The target is a DUF234 domain-containing protein from Holdemanella, possibly a single domain of it.

Target sequence: CSSLLKSLIELNIVEKIYPVTEKESSRKTIYEIKDTMFLFWYKFVRPNYSNIQMGLGHIMYGQYVKPKISDYMGYVFEKMCTEYIYQEQVFLTLPFVPEKIGKWWGNDPTRKEEAEIDIVAINSDSCLLCECKWRNKELDSRVLTVLNSRKDIFKYKNKSLMAFSKSGFTEDAIEYAKNNDIRLVSFEMM

Starting minibinder: DFAELLFDFAPNSEDFFRLEDLIEELDDDDDDDDRDELRRRIRRILRRNNERMRQLLRQYAND

Predicted structure:
Amino acid sequence: CSSLLKSLIELNIVEKIYPVTEKESSRKTIYEIKDTMFLFWYKFVRPNYSNIQMGLGHIMYGQYVKPKISDYMGYVFEKMCTEYIYQEQVFLTLPFVPEKIGKWWGNDPTRKEEAEIDIVAINSDSCLLCECKWRNKELDSRVLTVLNSRKDIFKYKNKSLMAFSKSGFTEDAIEYAKNNDIRLVSFEMM
Amino acid sequence: DFAELLFDFAPNSEDFFRLEDLIEELDDDDDDDDRDELRRRIRRILRRNNERMRQLLRQYAND
């Protein structure tokens, strides 16, 4: 019921989200479990609880958790990247003071496709677009090229780019980032 | 595998069933003081569990 949902939002367990650049509308508004341990429990543990109690946890992990865990870890990493941006020593180094931060999704008219940007921070005249990759391989320049191209979606006067990677960056990504003013953050630095 | 380790540590199942009960109680309770106490208990459990996850993630990312 709606009162339970309101309680979950009040506790920061659930969040009502819509693209950070837009105002709330029923068409794009969704509810998302914000608390990562709560999400893990309800996605993986609770549906398998009887089998875990019977000692079959290793089977449940292999069949139901392992194939889906990369999406979950990507979600956790996005949250950690947002937390990193809001650490005081990092926040003070940003090229502007963000008024809103969140996920963005919508159409990319230049590329004629739907697009998603993991983290977008904005104020009245500036945006920061961030890509977050939780993978065992280094982030390469092709990922950064796509991120850079997403600037065309937005009309802000000042546009900045940042990329986060679990496993670091290839040499070509480092060179591309230097030439295109993209801030690179590895998980190790965080 | 970090994901397997998280699966083994994350379900402190008593905490999550207790959390479900506390949230249900909060939803039903009209007394402002009782609601404030329930919120504090719920937030404490959530904070503890999230700190544990962050610690595990950082530990295994260095491996």

All structures and binding outcomes here are computational estimates, and none has been measured.

The first design makes the binder substitutions L6W in helix 1, N50Y in helix 3 and A61Y in the C-terminal loop. The starting binder cannot be placed reliably on the target, so the old residues have no known partners. Predicted affinity is essentially unchanged. The added aromatic rings leave the placement uncertain and are not kept.

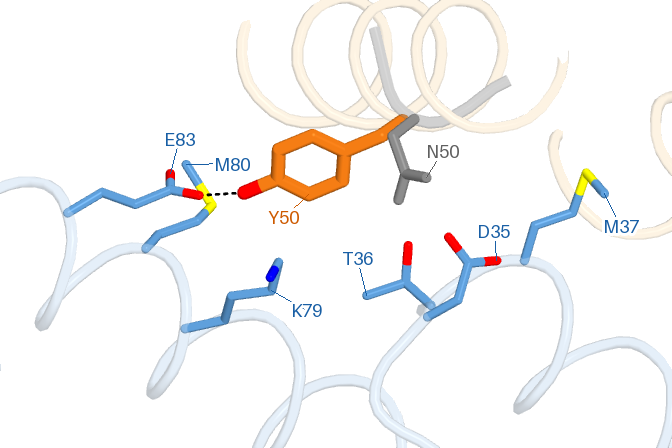
Binder substitution N50Y, with the old side chain in gray, the new one in orange, and target residues including D35, T36 and M37 in blue. Dashes in these pictures mark polar contacts in a single prediction; some don't hold up in repeat predictions, and the text doesn't count them.

Again from the start, F16P in helix 2 is combined with L46Y and N49A in helix 3, all positions without established contacts. This design is disfavored by the calculation. Its placement is also unresolved, so contacts cannot explain the result, although proline tends to disrupt helices.

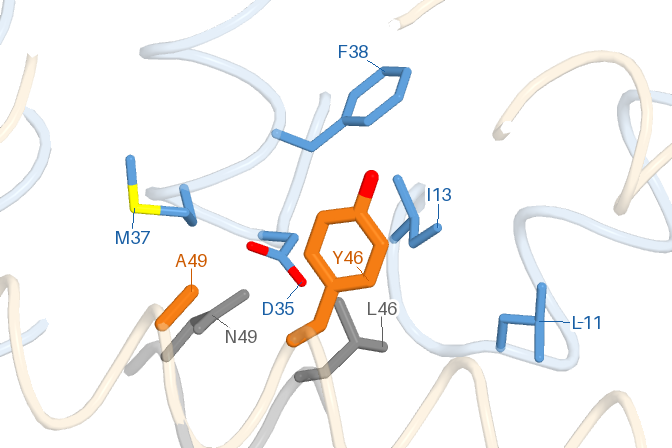
Binder substitutions L46Y and N49A with target L11, I13, D35, M37 and F38.

L26Y replaces a helix 2 leucine of the starting binder, likewise without known partners. Predicted affinity is far higher, and this becomes the best design so far. The binder now has a defined position, with its tyrosine lying against target S7 and L11 and hydrogen bonding to E10. Tyrosine probably suits this mixed patch because its ring covers nonpolar surface while its hydroxyl can meet a carboxylate.

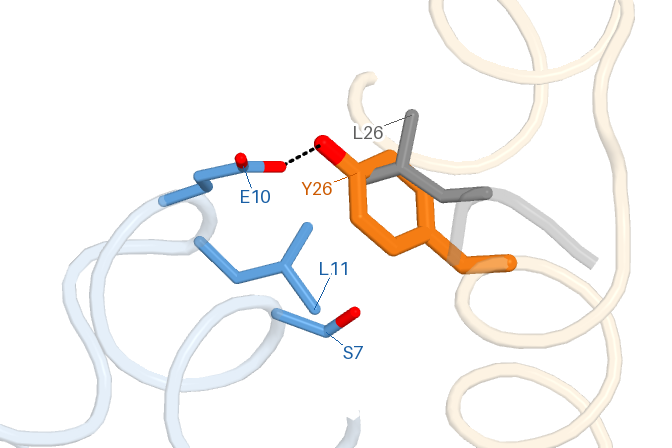
Binder substitution L26Y with target S7, E10 and L11.

R58E reverses the charge of a helix 3 residue that grazes target M80, F187 and M190. The design comes out behind in the prediction and is dropped. Glutamate finds no lasting partner, and two contacts nearby disappear: binder R54 with target M80, and binder L57 with target W134. A shorter, acidic side chain may be a poor neighbor for this largely nonpolar surface.

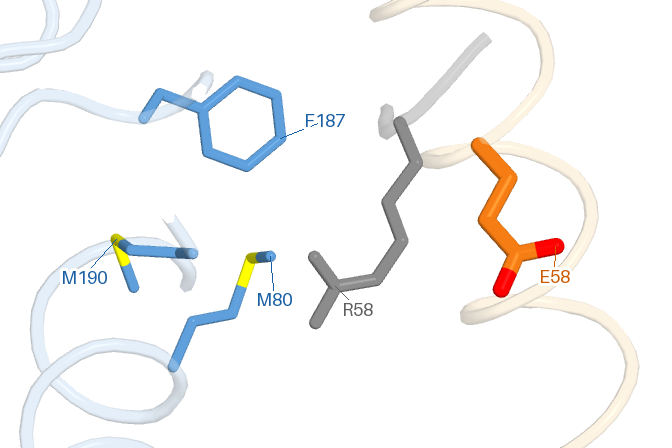
Binder substitution R58E with target M80, F187 and M190.

In helix 2, F17L changes a phenylalanine resting against target W41 and Y49. The calculation shows no real preference, so phenylalanine stays. Leucine reaches the same rings, suggesting that hydrophobic bulk is enough here.

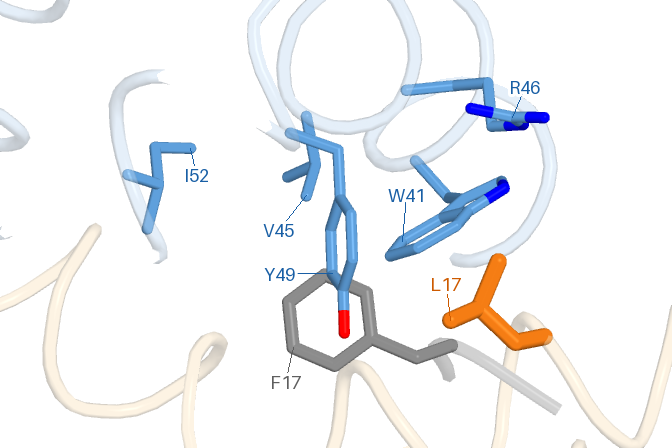
Binder substitution F17L with target residues including W41 and Y49.

R43A shortens a helix 3 arginine that only brushes target L11 and N12. Predicted affinity holds level, and the substitution is not adopted. Alanine makes no persistent contact, so the arginine was probably contributing little.

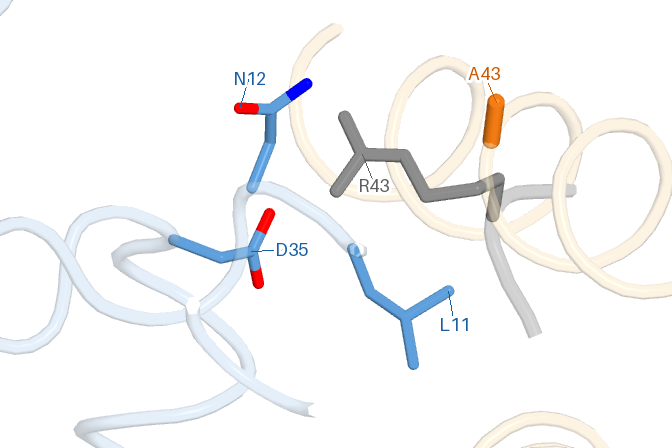
Binder substitution R43A with target L11, N12 and D35.

Y26R exchanges the binder tyrosine that covers target S7 and L11 and hydrogen bonds to E10. The calculation strongly disfavors it, and tyrosine is retained. Arginine could in principle pair with E10, but it settles on no target residue. Binder I23 also loses target L11 and F38, and binder D27 loses its hydrogen bond to target S3. The ring seems to anchor this end of helix 2 in a way that a flexible, charged chain cannot.

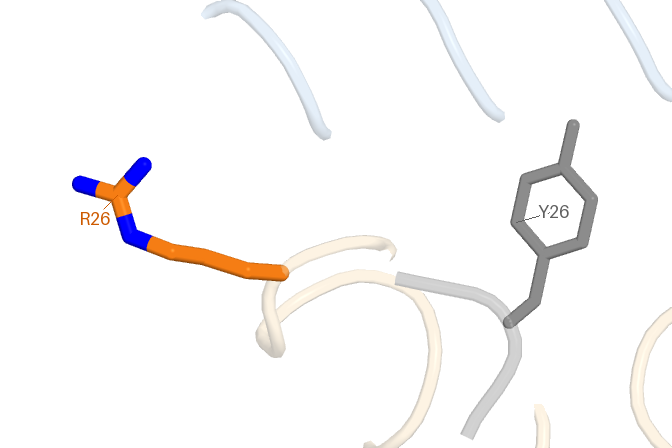
Binder substitution Y26R, with the old binder overlaid on the new pose and no target residue near enough to show.

The next design pairs F17L with Y60F. Binder F17 contacts target W41 and Y49, while binder Y60, in helix 3, just reaches target K166. The pair comes out about even in the prediction, and neither is kept. Leucine again preserves the contacts at position 17, and F60 has no stable partner, so the tyrosine hydroxyl appears dispensable.

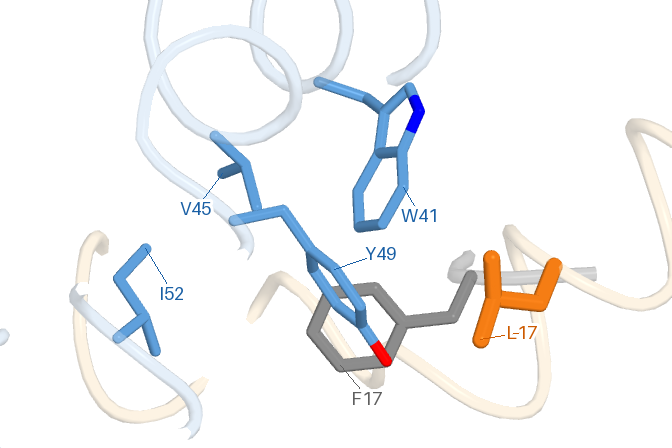
Binder substitution F17L with target W41, V45, Y49 and I52.

F2W, D27V and N62F are made together. In helix 1, binder F2 touches target M73. In helix 2, binder D27 contacts target L4 and S7 and hydrogen bonds to S3 and S7. Binder N62, in the final loop, has no regular partner. Predicted affinity is higher, and all three enter the best design so far. W2 spans target Y72 and M73, V27 keeps only L4, and F62 lies against K166 and F187. Added hydrophobic contact may outweigh the lost hydrogen bonds, though this design cannot show which substitution is responsible.

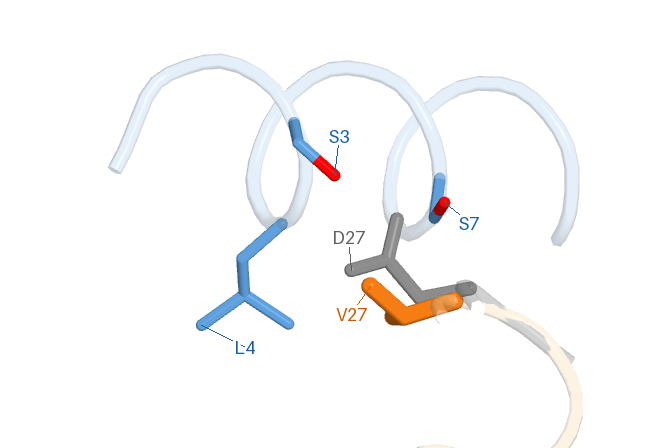
Binder substitution D27V with target S3, L4 and S7.

E4Q, E20A and R35N remove a charge from each binder helix. E4 leans on target Y61, while E20 and R35 form salt bridges with target R46 and E10, respectively. The design falls far behind in the prediction and is set aside. Q4 still touches Y61 and A20 meets target W41, but N35 makes no sustained contact and both salt bridges are gone. Losing those charge pairs is a plausible cause, although their separate effects are unknown.

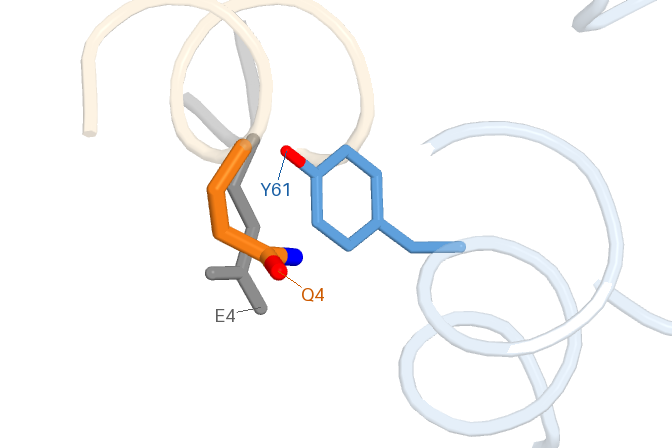
Binder substitution E4Q with target Y61.

A3D and E4D place adjacent aspartates in helix 1, where binder A3 touches target Y61 and I69 and binder E4 also touches Y61. Predicted affinity is much lower, so both are discarded. D3 retains only Y61, D4 disengages, and the binder moves on the target. Binder D1, L6 and F7 lose contacts with target Y61, M37 and F44, respectively. Aspartate forms helices poorly and is costly to bury, and either property could unsettle this segment.

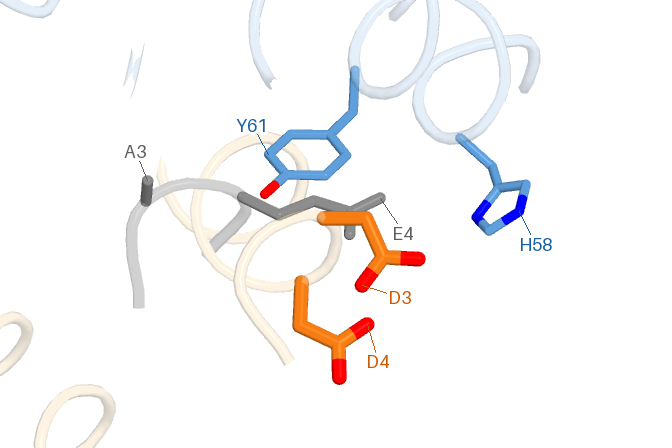
Binder substitutions A3D and E4D with target H58 and Y61, the old binder overlaid on the new pose.

F16M and L57I both exchange one hydrophobic side chain for another. Binder F16, in helix 2, contacts target W41, V45 and Y49, and binder L57, in helix 3, contacts target M73, M80 and W134. The calculation favors the pair, which is carried forward. I57 keeps the same partners, while M16 sits against target M37 and W41. Binder A10 and F17 now reach W41 too. Flexible methionine may let its neighbors fit better around that tryptophan, but a contribution from isoleucine cannot be excluded.

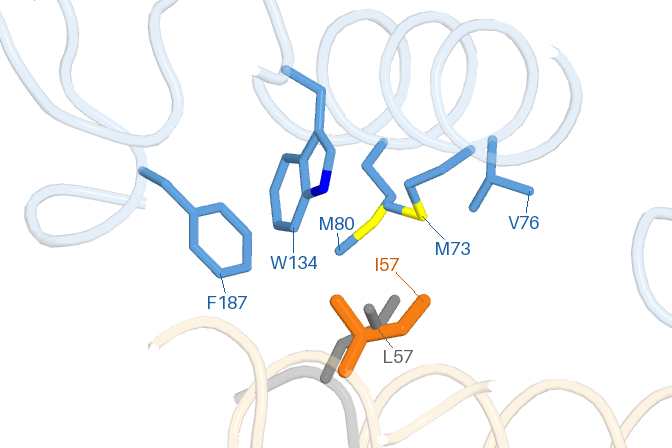
Binder substitution L57I with target M73, V76, M80, W134 and F187.

F7Y adds a hydroxyl to a helix 1 ring surrounded by target F44, V45, N48, I52, G57, M60, Y61 and V65. Predicted affinity is lower, and phenylalanine remains. Tyrosine contacts only target G57 and H58, hydrogen bonding to the backbone of both and to the histidine side chain. The mostly nonpolar pocket probably cannot accommodate the hydroxyl, and the new hydrogen bonds apparently do not repay the lost packing.

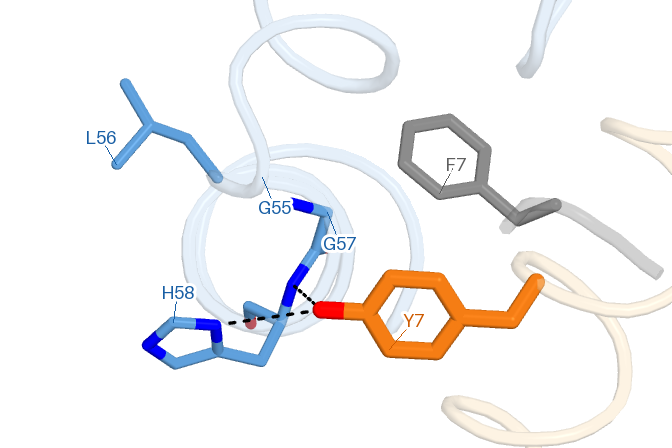
Binder substitution F7Y with target G55, L56, G57 and H58, the old binder overlaid on the new pose.

F62N restores the starting residue in the binder's final loop, where phenylalanine lies against target K166 and F187. The reversion is disfavored by the calculation and is not kept. Asparagine only skims K166, and binder I57 loses target W134. Made alone, this substitution suggests that the ring at 62 is useful, and that it may have supplied part of the earlier gain alongside F2W and D27V.

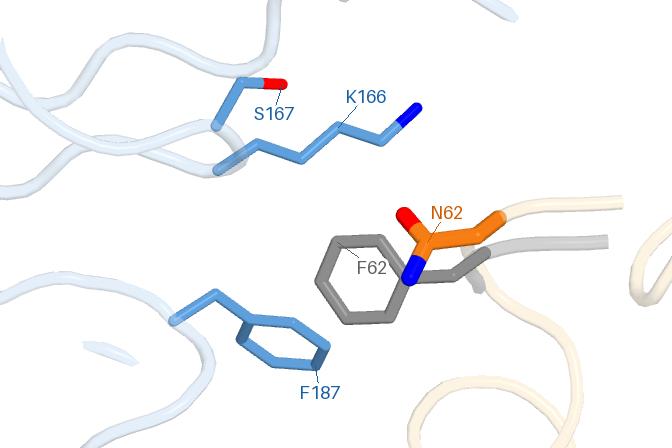
Binder substitution F62N with target K166, S167 and F187.

E20Q and N50Q alter two polar binder residues. E20 forms a salt bridge with target R46, hydrogen bonds to W41 and touches Y42. N50 rests on target M37 and hydrogen bonds to its backbone, as well as to D35 and T36. This design comes out behind in the prediction and goes no further. Q20 makes only glancing contact with R46, and Q50 keeps just the bond to T36. Position 20 may need its charge, and position 50 the shorter reach of asparagine, but either loss could account for the outcome.

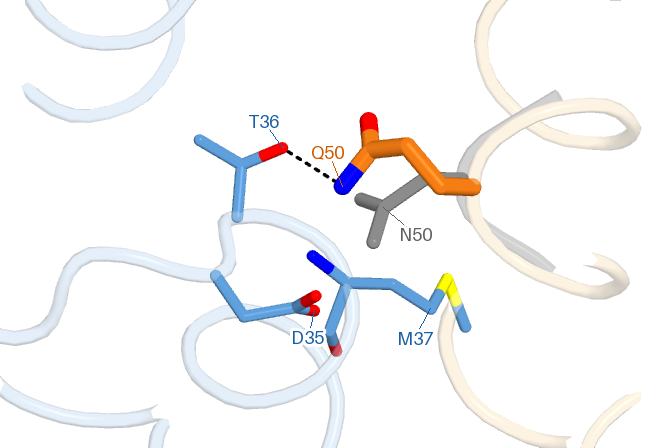
Binder substitution N50Q with target D35, T36 and M37.

S13I enlarges a helix 2 serine that has no consistent contact with the target. Predicted affinity rises, giving a new best design so far. Isoleucine fits against target W41 and Y49, probably covering aromatic surface that serine left open. Helix 1 contacts also rearrange: binder D1 gains a salt bridge with target K66, and binder W2 trades target Y72 for W134.

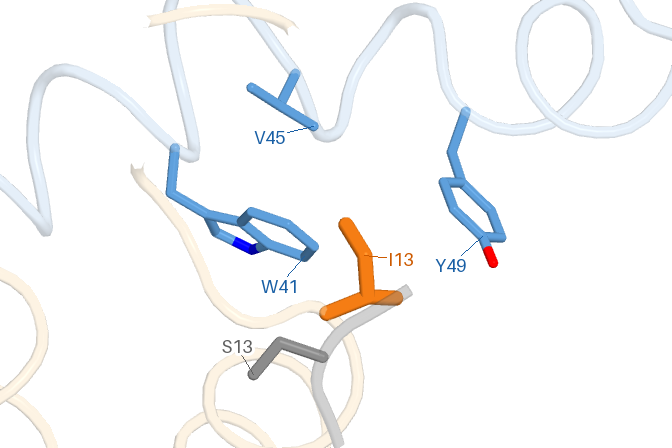
Binder substitution S13I with target W41, V45 and Y49.

F17L is now combined with R54Y. Binder F17 contacts target W41, R46 and Y49. Binder R54, in helix 3, hydrogen bonds to target T36, touches M80 and forms a salt bridge with E83. There is no appreciable change in predicted affinity, and neither is adopted. L17 keeps W41 and Y49, while Y54 preserves the T36 bond and lies against V76 and M80. The added nonpolar contact may offset the missing salt bridge.

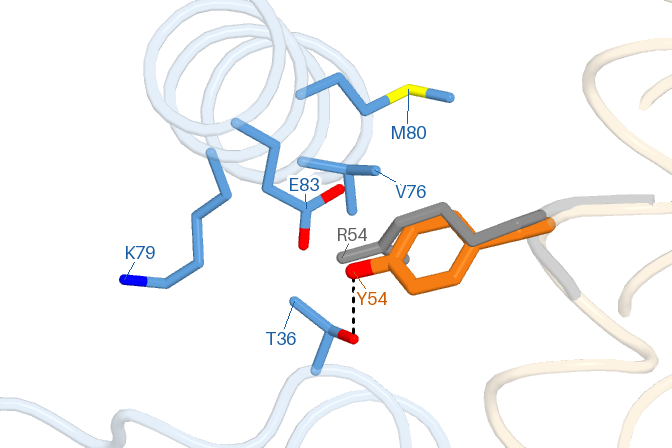
Binder substitution R54Y with target T36, V76, K79, M80 and E83.

The best design overall is the one obtained with S13I. It carries F2W, S13I, F16M, L26Y, D27V, L57I and N62F, has a confidently modelled interface, and comes out far ahead of the start in predicted affinity.

Final minibinder: DWAELLFDFAPNIEDMFRLEDLIEEYVDDDDDDDRDELRRRIRRILRRNNERMRQLIRQYAFD

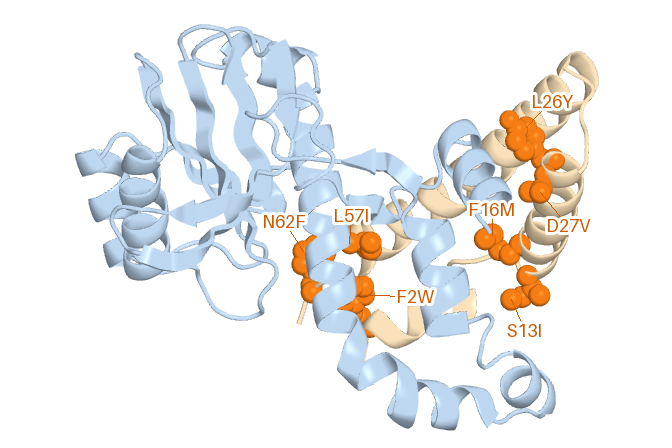
The whole final complex, with the target in pale blue, the binder in pale orange, and side chains that differ from the start as orange spheres.

The predictions favor hydrophobic contact along all three binder helices, with two aromatic anchors. Binder position 26 does best with tyrosine, which covers target S7 and L11 and hydrogen bonds to E10, while leucine and arginine fare far worse. Position 7 prefers phenylalanine to tyrosine in the pocket lined by target F44, V45, I52, Y61 and V65.

Around target W41 and Y49, the calculation favors isoleucine at binder position 13 and accepts phenylalanine or leucine at 17. Binder M16 adjoins this patch, while binder W2 and I57 cover target M73 and W134, though these three were only introduced alongside other substitutions. Phenylalanine is preferred to asparagine at binder position 62, even though its contacts do not persist in the final model.

Among polar groups, the predictions support keeping binder E20 opposite target R46, binder R35 opposite target E10, and binder N50 beside target D35, T36 and M37, on evidence from combined substitutions. They argue against paired aspartates at binder positions 3 and 4 and against glutamate at 58. Binder positions 43, 54 and 60 appear tolerant of the replacements tried.